Student: The target is a YopX family protein from Fusobacterium, and the binder is a nanobody; both chains are numbered sequentially.
Target sequence: MKYRVWDKVKRRFADNIVLDKDGDLIEFYQGTSDWTYLTPGECVDRYLISMCSLCKDEREQYIYEGDLVRIDSERPLYTVTYEEGKFLLQNDENAVLHDLFEFYPFQLKKVGNIYQN
Starting nanobody sequence: QVQLVESGGGSVQAGGSLRLSCAASGKTSSIRTMGWFRQAPGKEREGVAALSWVGGTTYYADSVKGRFTVSLDNAKNTVYLQMNSLKPEDTALYYCAANNQYFLGLRYPAYYQYWGQGTQVTVSA

Structure prediction before any mutation:
Amino acid sequence: MKYRVWDKVKRRFADNIVLDKDGDLIEFYQGTSDWTYLTPGECVDRYLISMCSLCKDEREQYIYEGDLVRIDSERPLYTVTYEEGKFLLQNDENAVLHDLFEFYPFQLKKVGNIYQN
Amino acid sequence: QVQLVESGGGSVQAGGSLRLSCAASGKTSSIRTMGWFRQAPGKEREGVAALSWVGGTTYYADSVKGRFTVSLDNAKNTVYLQMNSLKPEDTALYYCAANNQYFLGLRYPAYYQYWGQGTQVTVSA
């Protein structure tokens, strides 16, 4: 399972927060093998997990839930969402919804994400 | 808001099997994880099994590995817990729980936002 963790406090993707084999979030202390389980309060208040779709864009970069993409270099901007077992491209302004897997990588350009605005 | 309803509990002899169901209704598109927890009298609630709706990853408490299987029917928004080779120590009130995050962790029941009312499982010697 491939994922990323957004740190709402530092406003960047964390590199020291992982899901262990039992699905629990753990934090590694920088420069050590020491770690601890994150409690509900620590996780809910600070970290957001987003899942990788395993699809790639035209630059061979993985597309994650919460990413912003364009299709075929056109102007509409789509948010990558996950609903009912599918990764979707959603644009609320034109009410358009696509299945992400309908597109080849060369058709998709990742241009940002909903976290780093 | 999500409502969870468990069913399938009952009484069974040791070595027997039961299948629990948990039907989710309401705003189910936000659910990322569903899990089963149990609580025996005088004990704290403990995690049993969990399943991610993305990728179908499953987790099991060591005490139930090889005996219990969790599965999802996406079309029905229903999670099942197949319990085989039941033991008296499996006797408990079984709760279904759901989480809008990808934490499948069984360590912290408090991560789960939505809870059913529970279904009793009783295993006699």
Structures and binding effects alike are computed here, not measured, and only experiments could confirm them.

The first variant carries p.Thr57Ile in CDR2 and p.Tyr102Arg in CDR3. Thr57 has only slight contact with the target's Met1. Tyr102 packs against target residues Ile49, Met51 and Glu65, and hydrogen-bonds to Glu65. Is binding to the target preserved, improved, or reduced following these mutations?

Tutor: Reduced, by prediction, so the starting design remains the reference. The modelled pose is too uncertain to read new contacts from. A likely factor is that Arg102 gives up the aromatic ring that sat against Ile49 and Met51. Since the mutations came together, neither can be blamed alone.

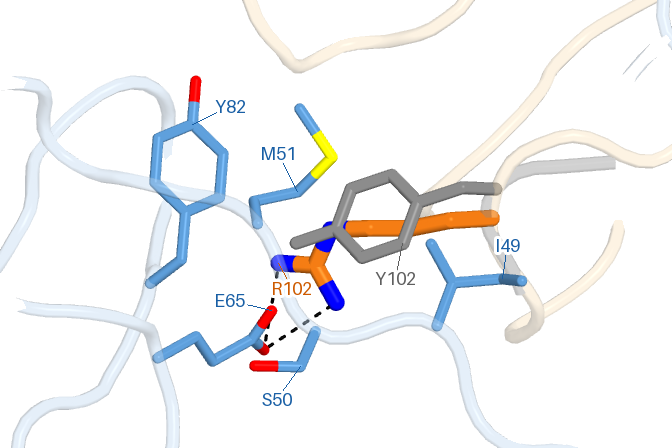
Close-up of p.Tyr102Arg near target residues Ile49, Met51 and Glu65, with the old side chain in gray, the new one in orange and the target's residues in blue. Each close-up shows one of several predicted models, with close polar atoms joined by dashes; some don't hold up in repeat predictions, and the text doesn't count them.

Student: Next is p.Gln101Ile, a single mutation in CDR3. Gln101 lightly touches the target's Tyr47, Leu48 and Ile49. I was wondering whether you might tell me if this change makes the nanobody a weaker binder of the target.

Tutor: Yes, a much weaker binder, according to the prediction, and the reference is unchanged. No reliable pose emerges, so the new contacts are unknown. Isoleucine is greasy and cannot hydrogen-bond through its side chain as glutamine can, which may be the cost here.

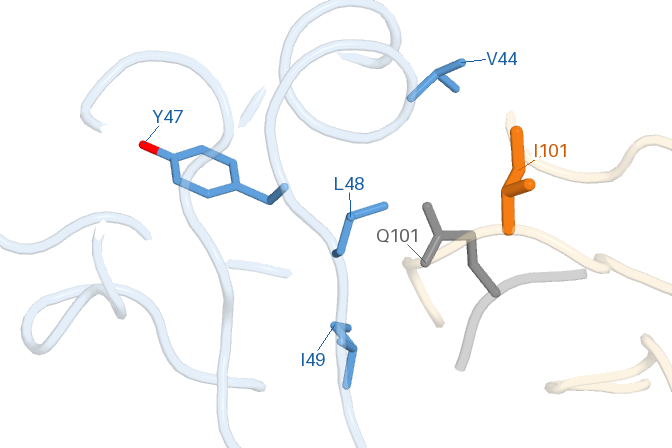
Close-up of p.Gln101Ile near target residues Val44, Tyr47, Leu48 and Ile49.

Student: The next variant pairs p.Trp53Arg in CDR2 with p.Ala110Gly in CDR3. Trp53 uses its backbone to hydrogen-bond to the target's Tyr82, and Ala110 packs on Pro40. What do the mutations do to the binder's affinity for the target?

Tutor: They raise it, in the prediction, so this variant becomes the reference, with Arg53 and Gly110 carried forward. Arg53 keeps the backbone hydrogen bond to Tyr82, while Gly110 makes only light contact with Pro40 and Val44. These contacts don't explain the gain, and the two mutations aren't separated.

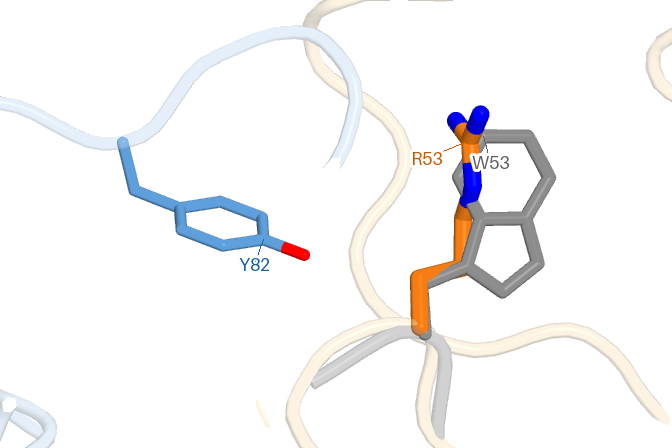
Close-up of p.Trp53Arg near target residue Tyr82.

Student: Now p.Arg107Leu, alone, in CDR3. In the reference, Arg107 forms a salt bridge with the target's Asp24, and it hydrogen-bonds to and packs on Tyr37. Is binding to the target preserved, improved, or reduced?

Tutor: Reduced, and by a large margin, in the prediction; the reference stands. The model gives no dependable pose for Leu107. The probable reason is charge: leucine has none, so it cannot pair with Asp24.

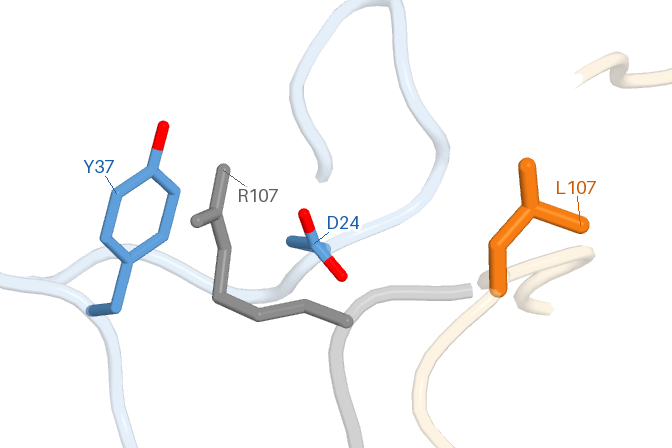
Close-up of p.Arg107Leu, with the variant laid onto the earlier design's pose, near target residues Asp24 and Tyr37.

Student: Then come two neighbours in CDR3, p.Gln101Val and p.Tyr102Asp. Gln101 now hydrogen-bonds to the backbone of the target's Val44. Tyr102 still packs on Ile49, Met51 and Glu65, with its hydrogen bond to Glu65. Does this pair make the nanobody a weaker binder of the target?

Tutor: Yes, a weaker one is predicted, and the reference holds. Val101 has no lasting contact with the target, and Asp102 keeps only the packing on Ile49. Binder residue Asp62 gains a salt bridge with target Lys21, but Val54 loses Phe87 and Leu104 loses Met1. Asp102 lacks the ring and shares Glu65's negative charge, a plausible part of the problem, though the pair leaves the blame shared.

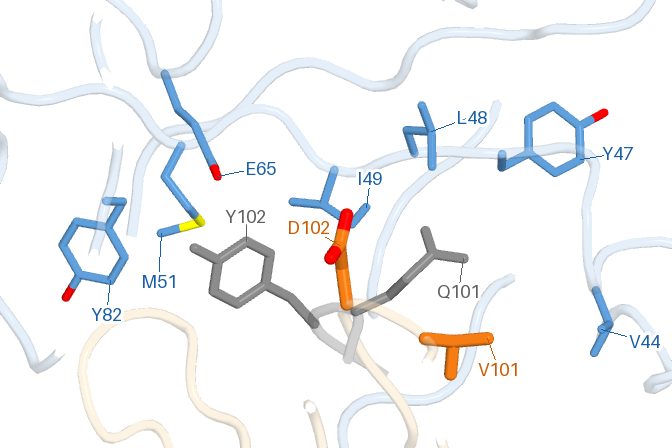
Close-up of p.Tyr102Asp and p.Gln101Val near target residues Val44, Tyr47, Ile49, Met51 and Glu65.

Student: The next variant has p.Arg107Val and p.Gly110Tyr, both in CDR3. Arg107 holds its salt bridge with Asp24 and its contacts with Tyr37, and Gly110 lightly touches Pro40 and Val44. What do they do to the binder's affinity for the target?

Tutor: They lower it sharply, by prediction, leaving the reference as it was. The pose can't be trusted, so no new contacts can be named. Valine, like leucine before it, has no charge to offer Asp24. The bulky tyrosine at 110 may add to the harm, but this variant can't tell us.

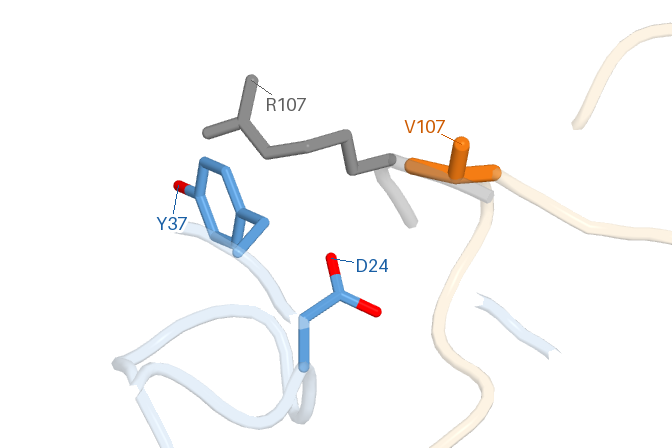
Close-up of p.Arg107Val near target residues Asp24 and Tyr37.

Student: Here p.Tyr102Ser and p.Arg107Ile are combined, again in CDR3. Tyr102 packs on Ile49, Met51 and Glu65 and hydrogen-bonds to Glu65; Arg107 pairs with Asp24 and contacts Tyr37. Is binding preserved, improved, or reduced?

Tutor: Reduced, with a large predicted loss, so the reference stays. Again the model is too unsure of the pose to show what replaces the old contacts. Serine is too small to fill in for tyrosine's ring, and isoleucine is uncharged. Either could matter, and the variant doesn't say which weighs more.

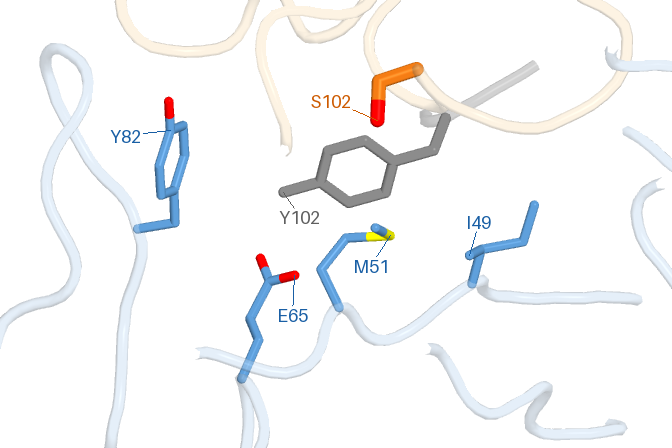
Close-up of p.Tyr102Ser, with the variant laid onto the earlier design's pose, near target residues Ile49, Met51 and Glu65.

Student: Next, p.Gly110Ser by itself, in CDR3. Gly110 makes only light contact with the target's Pro40 and Val44. Would this be a weaker binder of the target?

Tutor: Yes, a weaker binder is what the prediction gives, and glycine stays in the reference. Ser110 actually packs on Pro40, but the binder's Tyr108 loses its packing on Thr39. That shift is the only visible cost, and it doesn't fully explain the result.

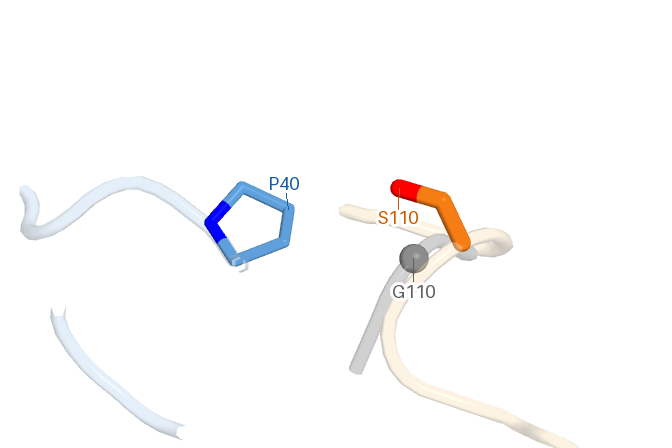
Close-up of p.Gly110Ser near target residue Pro40.

Student: Now p.Tyr108Thr, alone, in CDR3. Tyr108 packs on the target's Tyr37, Thr39 and Pro40. What does the mutation do to the binder's affinity?

Tutor: It lowers it, in the prediction, and the reference is kept. Thr108 finds a hydrogen bond to Asp24. Elsewhere, Leu104 loses its packing on Met1, Arg107 its hydrogen bond to Tyr37, and Tyr111 its hydrogen bond to the backbone of Leu38. Threonine is probably too small to replace the packing of an aromatic ring.

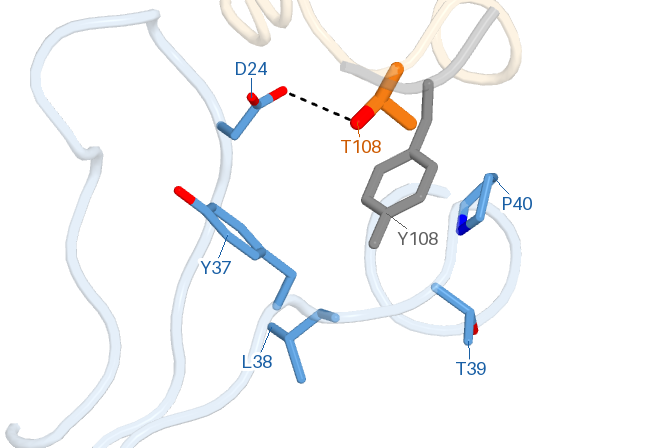
Close-up of p.Tyr108Thr near target residues Asp24, Tyr37, Leu38, Thr39 and Pro40.

Student: This variant joins p.Tyr102His and p.Tyr108Arg in CDR3. Tyr102 has its packing on Ile49, Met51 and Glu65 plus the hydrogen bond to Glu65, and Tyr108 packs on Tyr37, Thr39 and Pro40. Is binding to the target preserved, improved, or reduced?

Tutor: Reduced, and heavily, by prediction; the reference doesn't change. There is no pose firm enough to describe. Histidine's ring is smaller and more polar than tyrosine's, which may suit Ile49 and Met51 less well, but the change at 108 is just as open to suspicion.

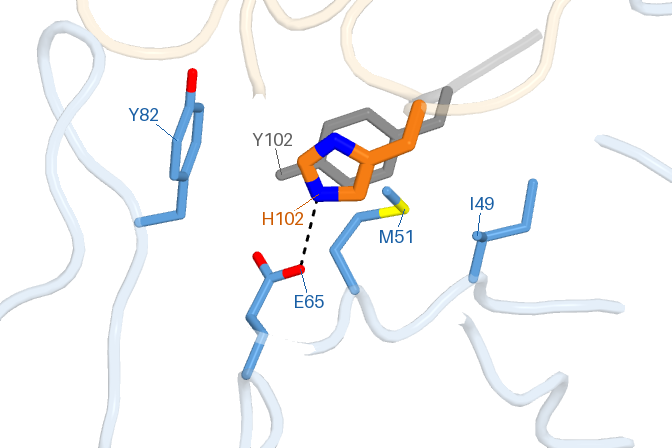
Close-up of p.Tyr102His near target residues Ile49, Met51, Glu65 and Tyr82.

Student: Next are p.Arg32Lys in CDR1 and p.Leu104Ser in CDR3. Arg32 forms a salt bridge with the target's Glu65, hydrogen-bonds to the backbone of Tyr82 and packs on Tyr82. Leu104 packs on Met1 and Gly23. Do these mutations make the nanobody a weaker binder?

Tutor: Not weaker; stronger, in the prediction. This variant becomes the reference, so Lys32 and Ser104 are carried forward. Lys32 is modelled only packing on Tyr82, and Ser104 shares a backbone-to-backbone hydrogen bond with Gly23. Tyr111 gains a hydrogen bond to the backbone of Leu25 but loses its packing on Cys43; Val54 loses Phe87, and Tyr59 loses Lys21. On contacts alone I would not have expected a gain, and the credit can't be divided.

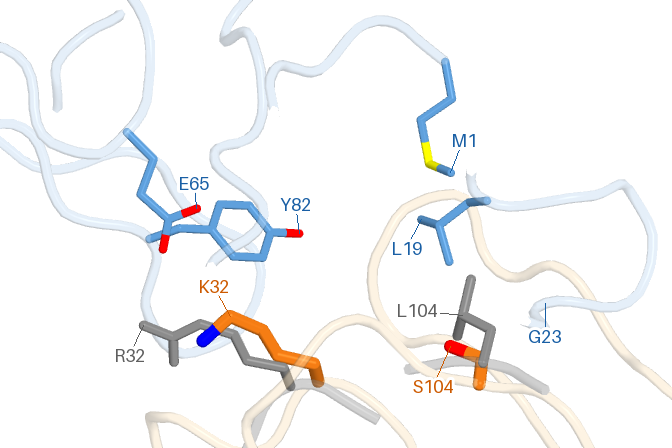
Close-up of p.Arg32Lys and p.Leu104Ser near target residues Met1, Gly23, Glu65 and Tyr82.

Student: Now a single mutation in CDR2, p.Ser52Leu. Ser52 has no steady contact with the target. What does it do to the binder's affinity?

Tutor: Raises it, by prediction, so Leu52 joins the reference. It packs on the target's Met1. Val54 regains Phe87, and framework residue Asn74 now packs on Glu84 and Gly85. Against that, Lys32 loses its packing on Tyr82, Phe103 loses Ile49, and Gly105 loses a backbone-to-backbone hydrogen bond with Gly23. The likely benefit is one greasy side chain meeting another at Met1.

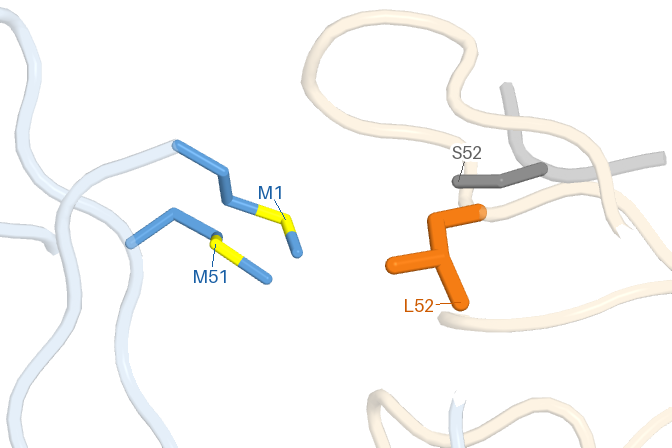
Close-up of p.Ser52Leu near target residues Met1 and Met51.

Student: The next variant has p.Val54Trp in CDR2 and p.Gly105Lys in CDR3. Val54 packs on the target's Met51, Tyr82 and Phe87, and Gly105 lightly touches Gly23 and Asp24. Is binding preserved, improved, or reduced?

Tutor: Reduced, with a steep predicted drop, and the reference remains. The pose is not reliable enough to yield contacts. Both new side chains are far larger than the ones they replace, so crowding is a fair guess, at either site or both.

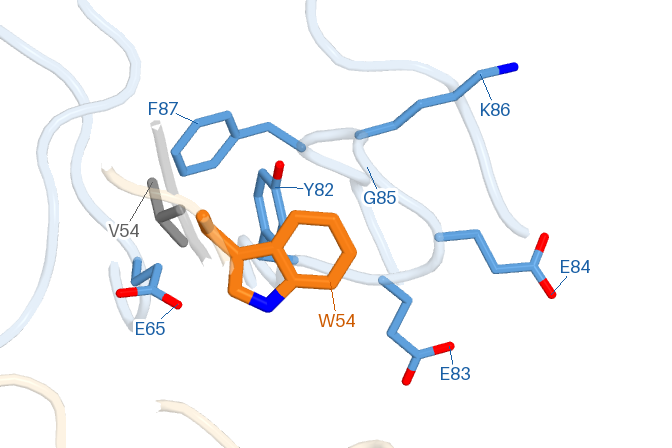
Close-up of p.Val54Trp, with the variant laid onto the earlier design's pose, near target residues Tyr82, Glu83, Glu84 and Phe87.

Student: Then p.Tyr59Phe in CDR2 together with p.Tyr102Leu in CDR3. Tyr59 packs on the target's Lys21, Asp22 and Gly23. Tyr102 packs on Ile49, Met51 and Glu65 and hydrogen-bonds to Glu65. Is this a weaker binder of the target?

Tutor: Yes, much weaker, the prediction says, so the reference is retained. Phe59 keeps all of Tyr59's packing, while Leu102 keeps Ile49 and Met51 but loses Glu65. Phe103 gains Ile49, and Gly105 and Leu106 gain backbone hydrogen bonds to Gly23 and Asp24. Asn74 loses Glu84 and Gly85, and Gln101 its hydrogen bond to the backbone of Cys43. Leucine can't hydrogen-bond to Glu65, a likely contributor, but phenylalanine's missing hydroxyl isn't ruled out.

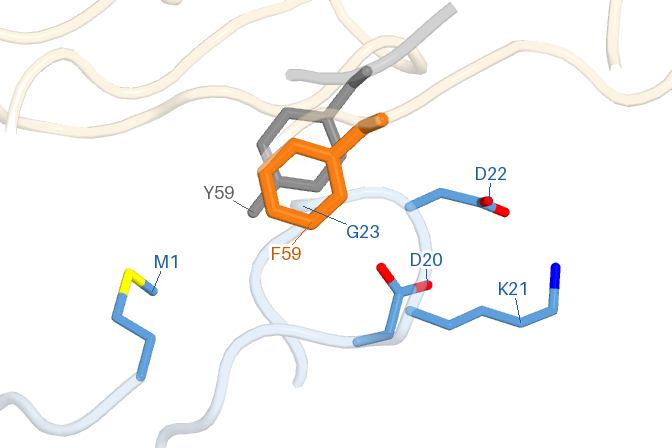
Close-up of p.Tyr59Phe near target residues Lys21, Asp22 and Gly23.

Student: Next, p.Phe103Gln and p.Arg107Glu, both in CDR3. Phe103 packs on the target's Leu25 and Cys43. Arg107 packs on Asp24 and Tyr37 and keeps its salt bridge with Asp24. What do they do to the binder's affinity?

Tutor: They lower it greatly, in the prediction, and the reference is unchanged. Gln103 still packs on Leu25 and Cys43, but Glu107 has no steady contact with the target. Ser104 gains a hydrogen bond to Asp24, and Gln101 loses its packing on Ile49. Swapping a positive charge for a negative one near Asp24 probably hurts, though Gln103 may share the blame.

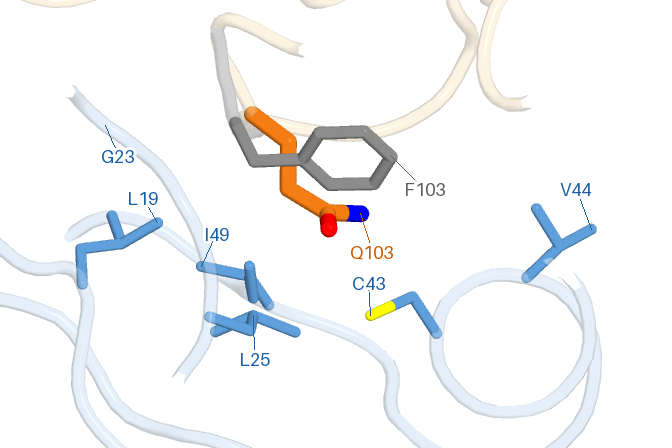
Close-up of p.Phe103Gln near target residues Leu25, Cys43, Val44 and Ile49.

Student: Now p.Tyr59Asp, alone, in CDR2, where Tyr59 packs on Lys21, Asp22 and Gly23 of the target. Is binding preserved, improved, or reduced?

Tutor: Reduced, again by a large predicted margin; Tyr59 stays in the reference. Asp59 packs only on Asp22 and sits close to both Asp22 and Asp24. Leu52 moves from Met1 to Leu19, Thr57 gains Asp22, Val54 loses Phe87, and Phe103 loses Leu25. Repulsion between negative charges is the likeliest reason.

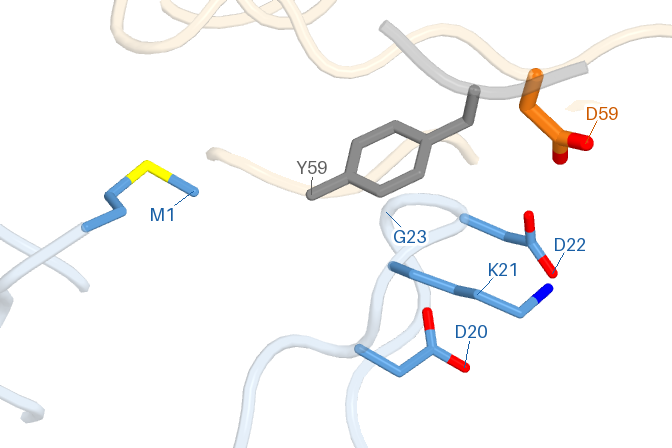
Close-up of p.Tyr59Asp near target residues Lys21, Asp22 and Gly23.

Student: This one pairs p.Val54Ile in CDR2 with p.Ser104Leu in CDR3. Val54 packs on Met51, Tyr82 and Phe87. Ser104 packs on Gly23, shares a backbone-to-backbone hydrogen bond with it, and uses its side chain to hydrogen-bond to the backbone of Asp22. Does the pair make a weaker binder?

Tutor: Yes, weaker, by prediction, so the reference stays put. Ile54 keeps Val54's packing and adds a backbone hydrogen bond to Tyr82. Leu104 keeps only the backbone bond with Gly23. Phe103 gains Ile49, Gly105 a backbone bond with Gly23, and Arg107 a hydrogen bond to Tyr37, while Asn74 loses Gly85 and Gln101 its bonds to the backbones of Cys43 and Tyr47. Leucine can't replace serine's side-chain hydrogen bond, which may matter, but the mutations aren't separated.

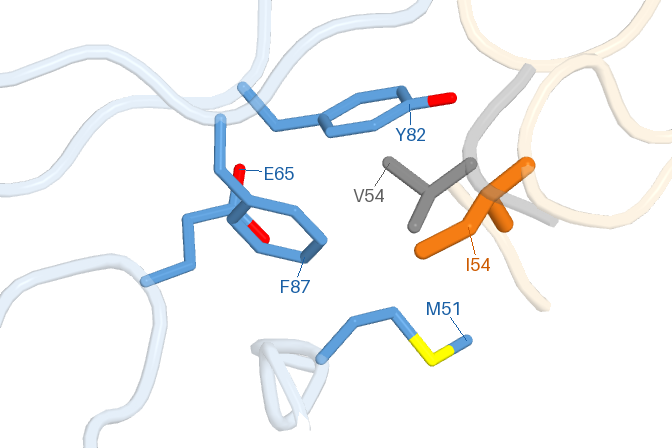
Close-up of p.Val54Ile near target residues Met51, Tyr82 and Phe87.

Student: Next, p.Tyr59Gln in CDR2 with p.Arg107Leu in CDR3. Tyr59 packs on Lys21, Asp22 and Gly23, and Arg107 packs on Asp24 and Tyr37 with its salt bridge to Asp24. What do they do to the binder's affinity?

Tutor: They lower it severely, in the prediction, and the reference survives. No pose is clear enough to show new contacts. Losing the charge opposite Asp24 fits the earlier result for leucine alone; how much glutamine adds at 59 is unknown.

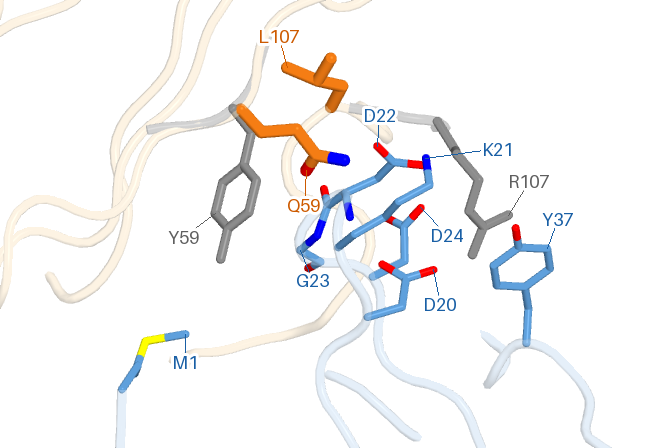
Close-up of p.Tyr59Gln and p.Arg107Leu, with the variant laid onto the earlier design's pose, near target residues Lys21, Asp22, Asp24 and Tyr37.

Student: Which design is the overall best, then?

Tutor: The variant that added p.Ser52Leu. Relative to the start, it carries p.Arg32Lys, p.Ser52Leu, p.Trp53Arg, p.Leu104Ser and p.Ala110Gly. It is predicted to bind far better than the start, with moderate confidence in the modelled interface, where Lys32 forms a salt bridge with the target's Glu65.
Final nanobody sequence: QVQLVESGGGSVQAGGSLRLSCAASGKTSSIKTMGWFRQAPGKEREGVAALLRVGGTTYYADSVKGRFTVSLDNAKNTVYLQMNSLKPEDTALYYCAANNQYFSGLRYPGYYQYWGQGTQVTVSA

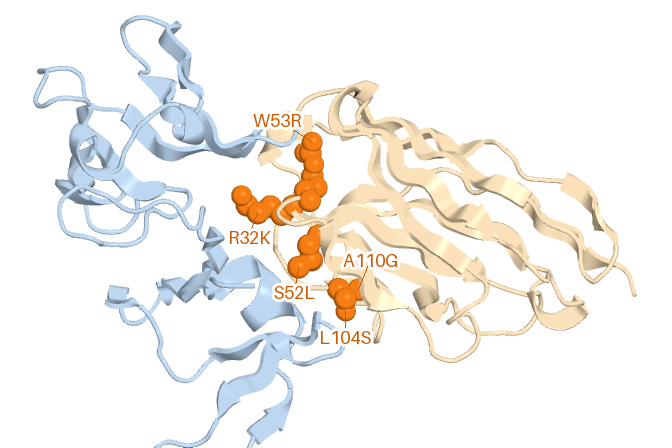
The whole final complex, with the target in pale blue, the binder in pale orange and the side chains that differ from the start as orange spheres.

Student: So what does this target want from a binder?

Tutor: The predictions most clearly favor a positive side chain at 107, facing the target's Asp24 and Tyr37. Leucine alone is costly there, and every variant with valine, isoleucine or glutamate at 107 also falls far behind.

At 59, they favor tyrosine over Lys21, Asp22 and Gly23, and warn against a negative charge beside Asp22 and Asp24. Phenylalanine and glutamine remain less certain, because each was tried with a second mutation.

At 102, they favor tyrosine, which offers both a ring for Ile49 and Met51 and a hydrogen bond to Glu65. Arginine, aspartate, serine, histidine and leucine all accompany losses, but never alone. At 101, polar glutamine is favored, as it can reach the target's backbone at Cys43, Tyr47 and Ile49; isoleucine alone is very costly.

Near Pro40, the predictions prefer tyrosine to threonine at 108 and glycine to serine at 110. Near Met1, a greasy leucine at 52 helps by itself. At 54, valine suits the pocket of Met51, Tyr82 and Phe87; tryptophan and isoleucine both come with losses, though in pairs. Phe103 packs on Leu25 and Cys43, and its one replacement, glutamine, was never tested alone.

Lysine at 32 and serine at 104 arrive together in a gain, as do arginine at 53 and glycine at 110, so their separate worth is open. In short, the predictions favor keeping the positive charge by Asp24, the aromatic rings at 59 and 102, and small or medium side chains where space seems tight, while avoiding negative charges near the target's acidic residues.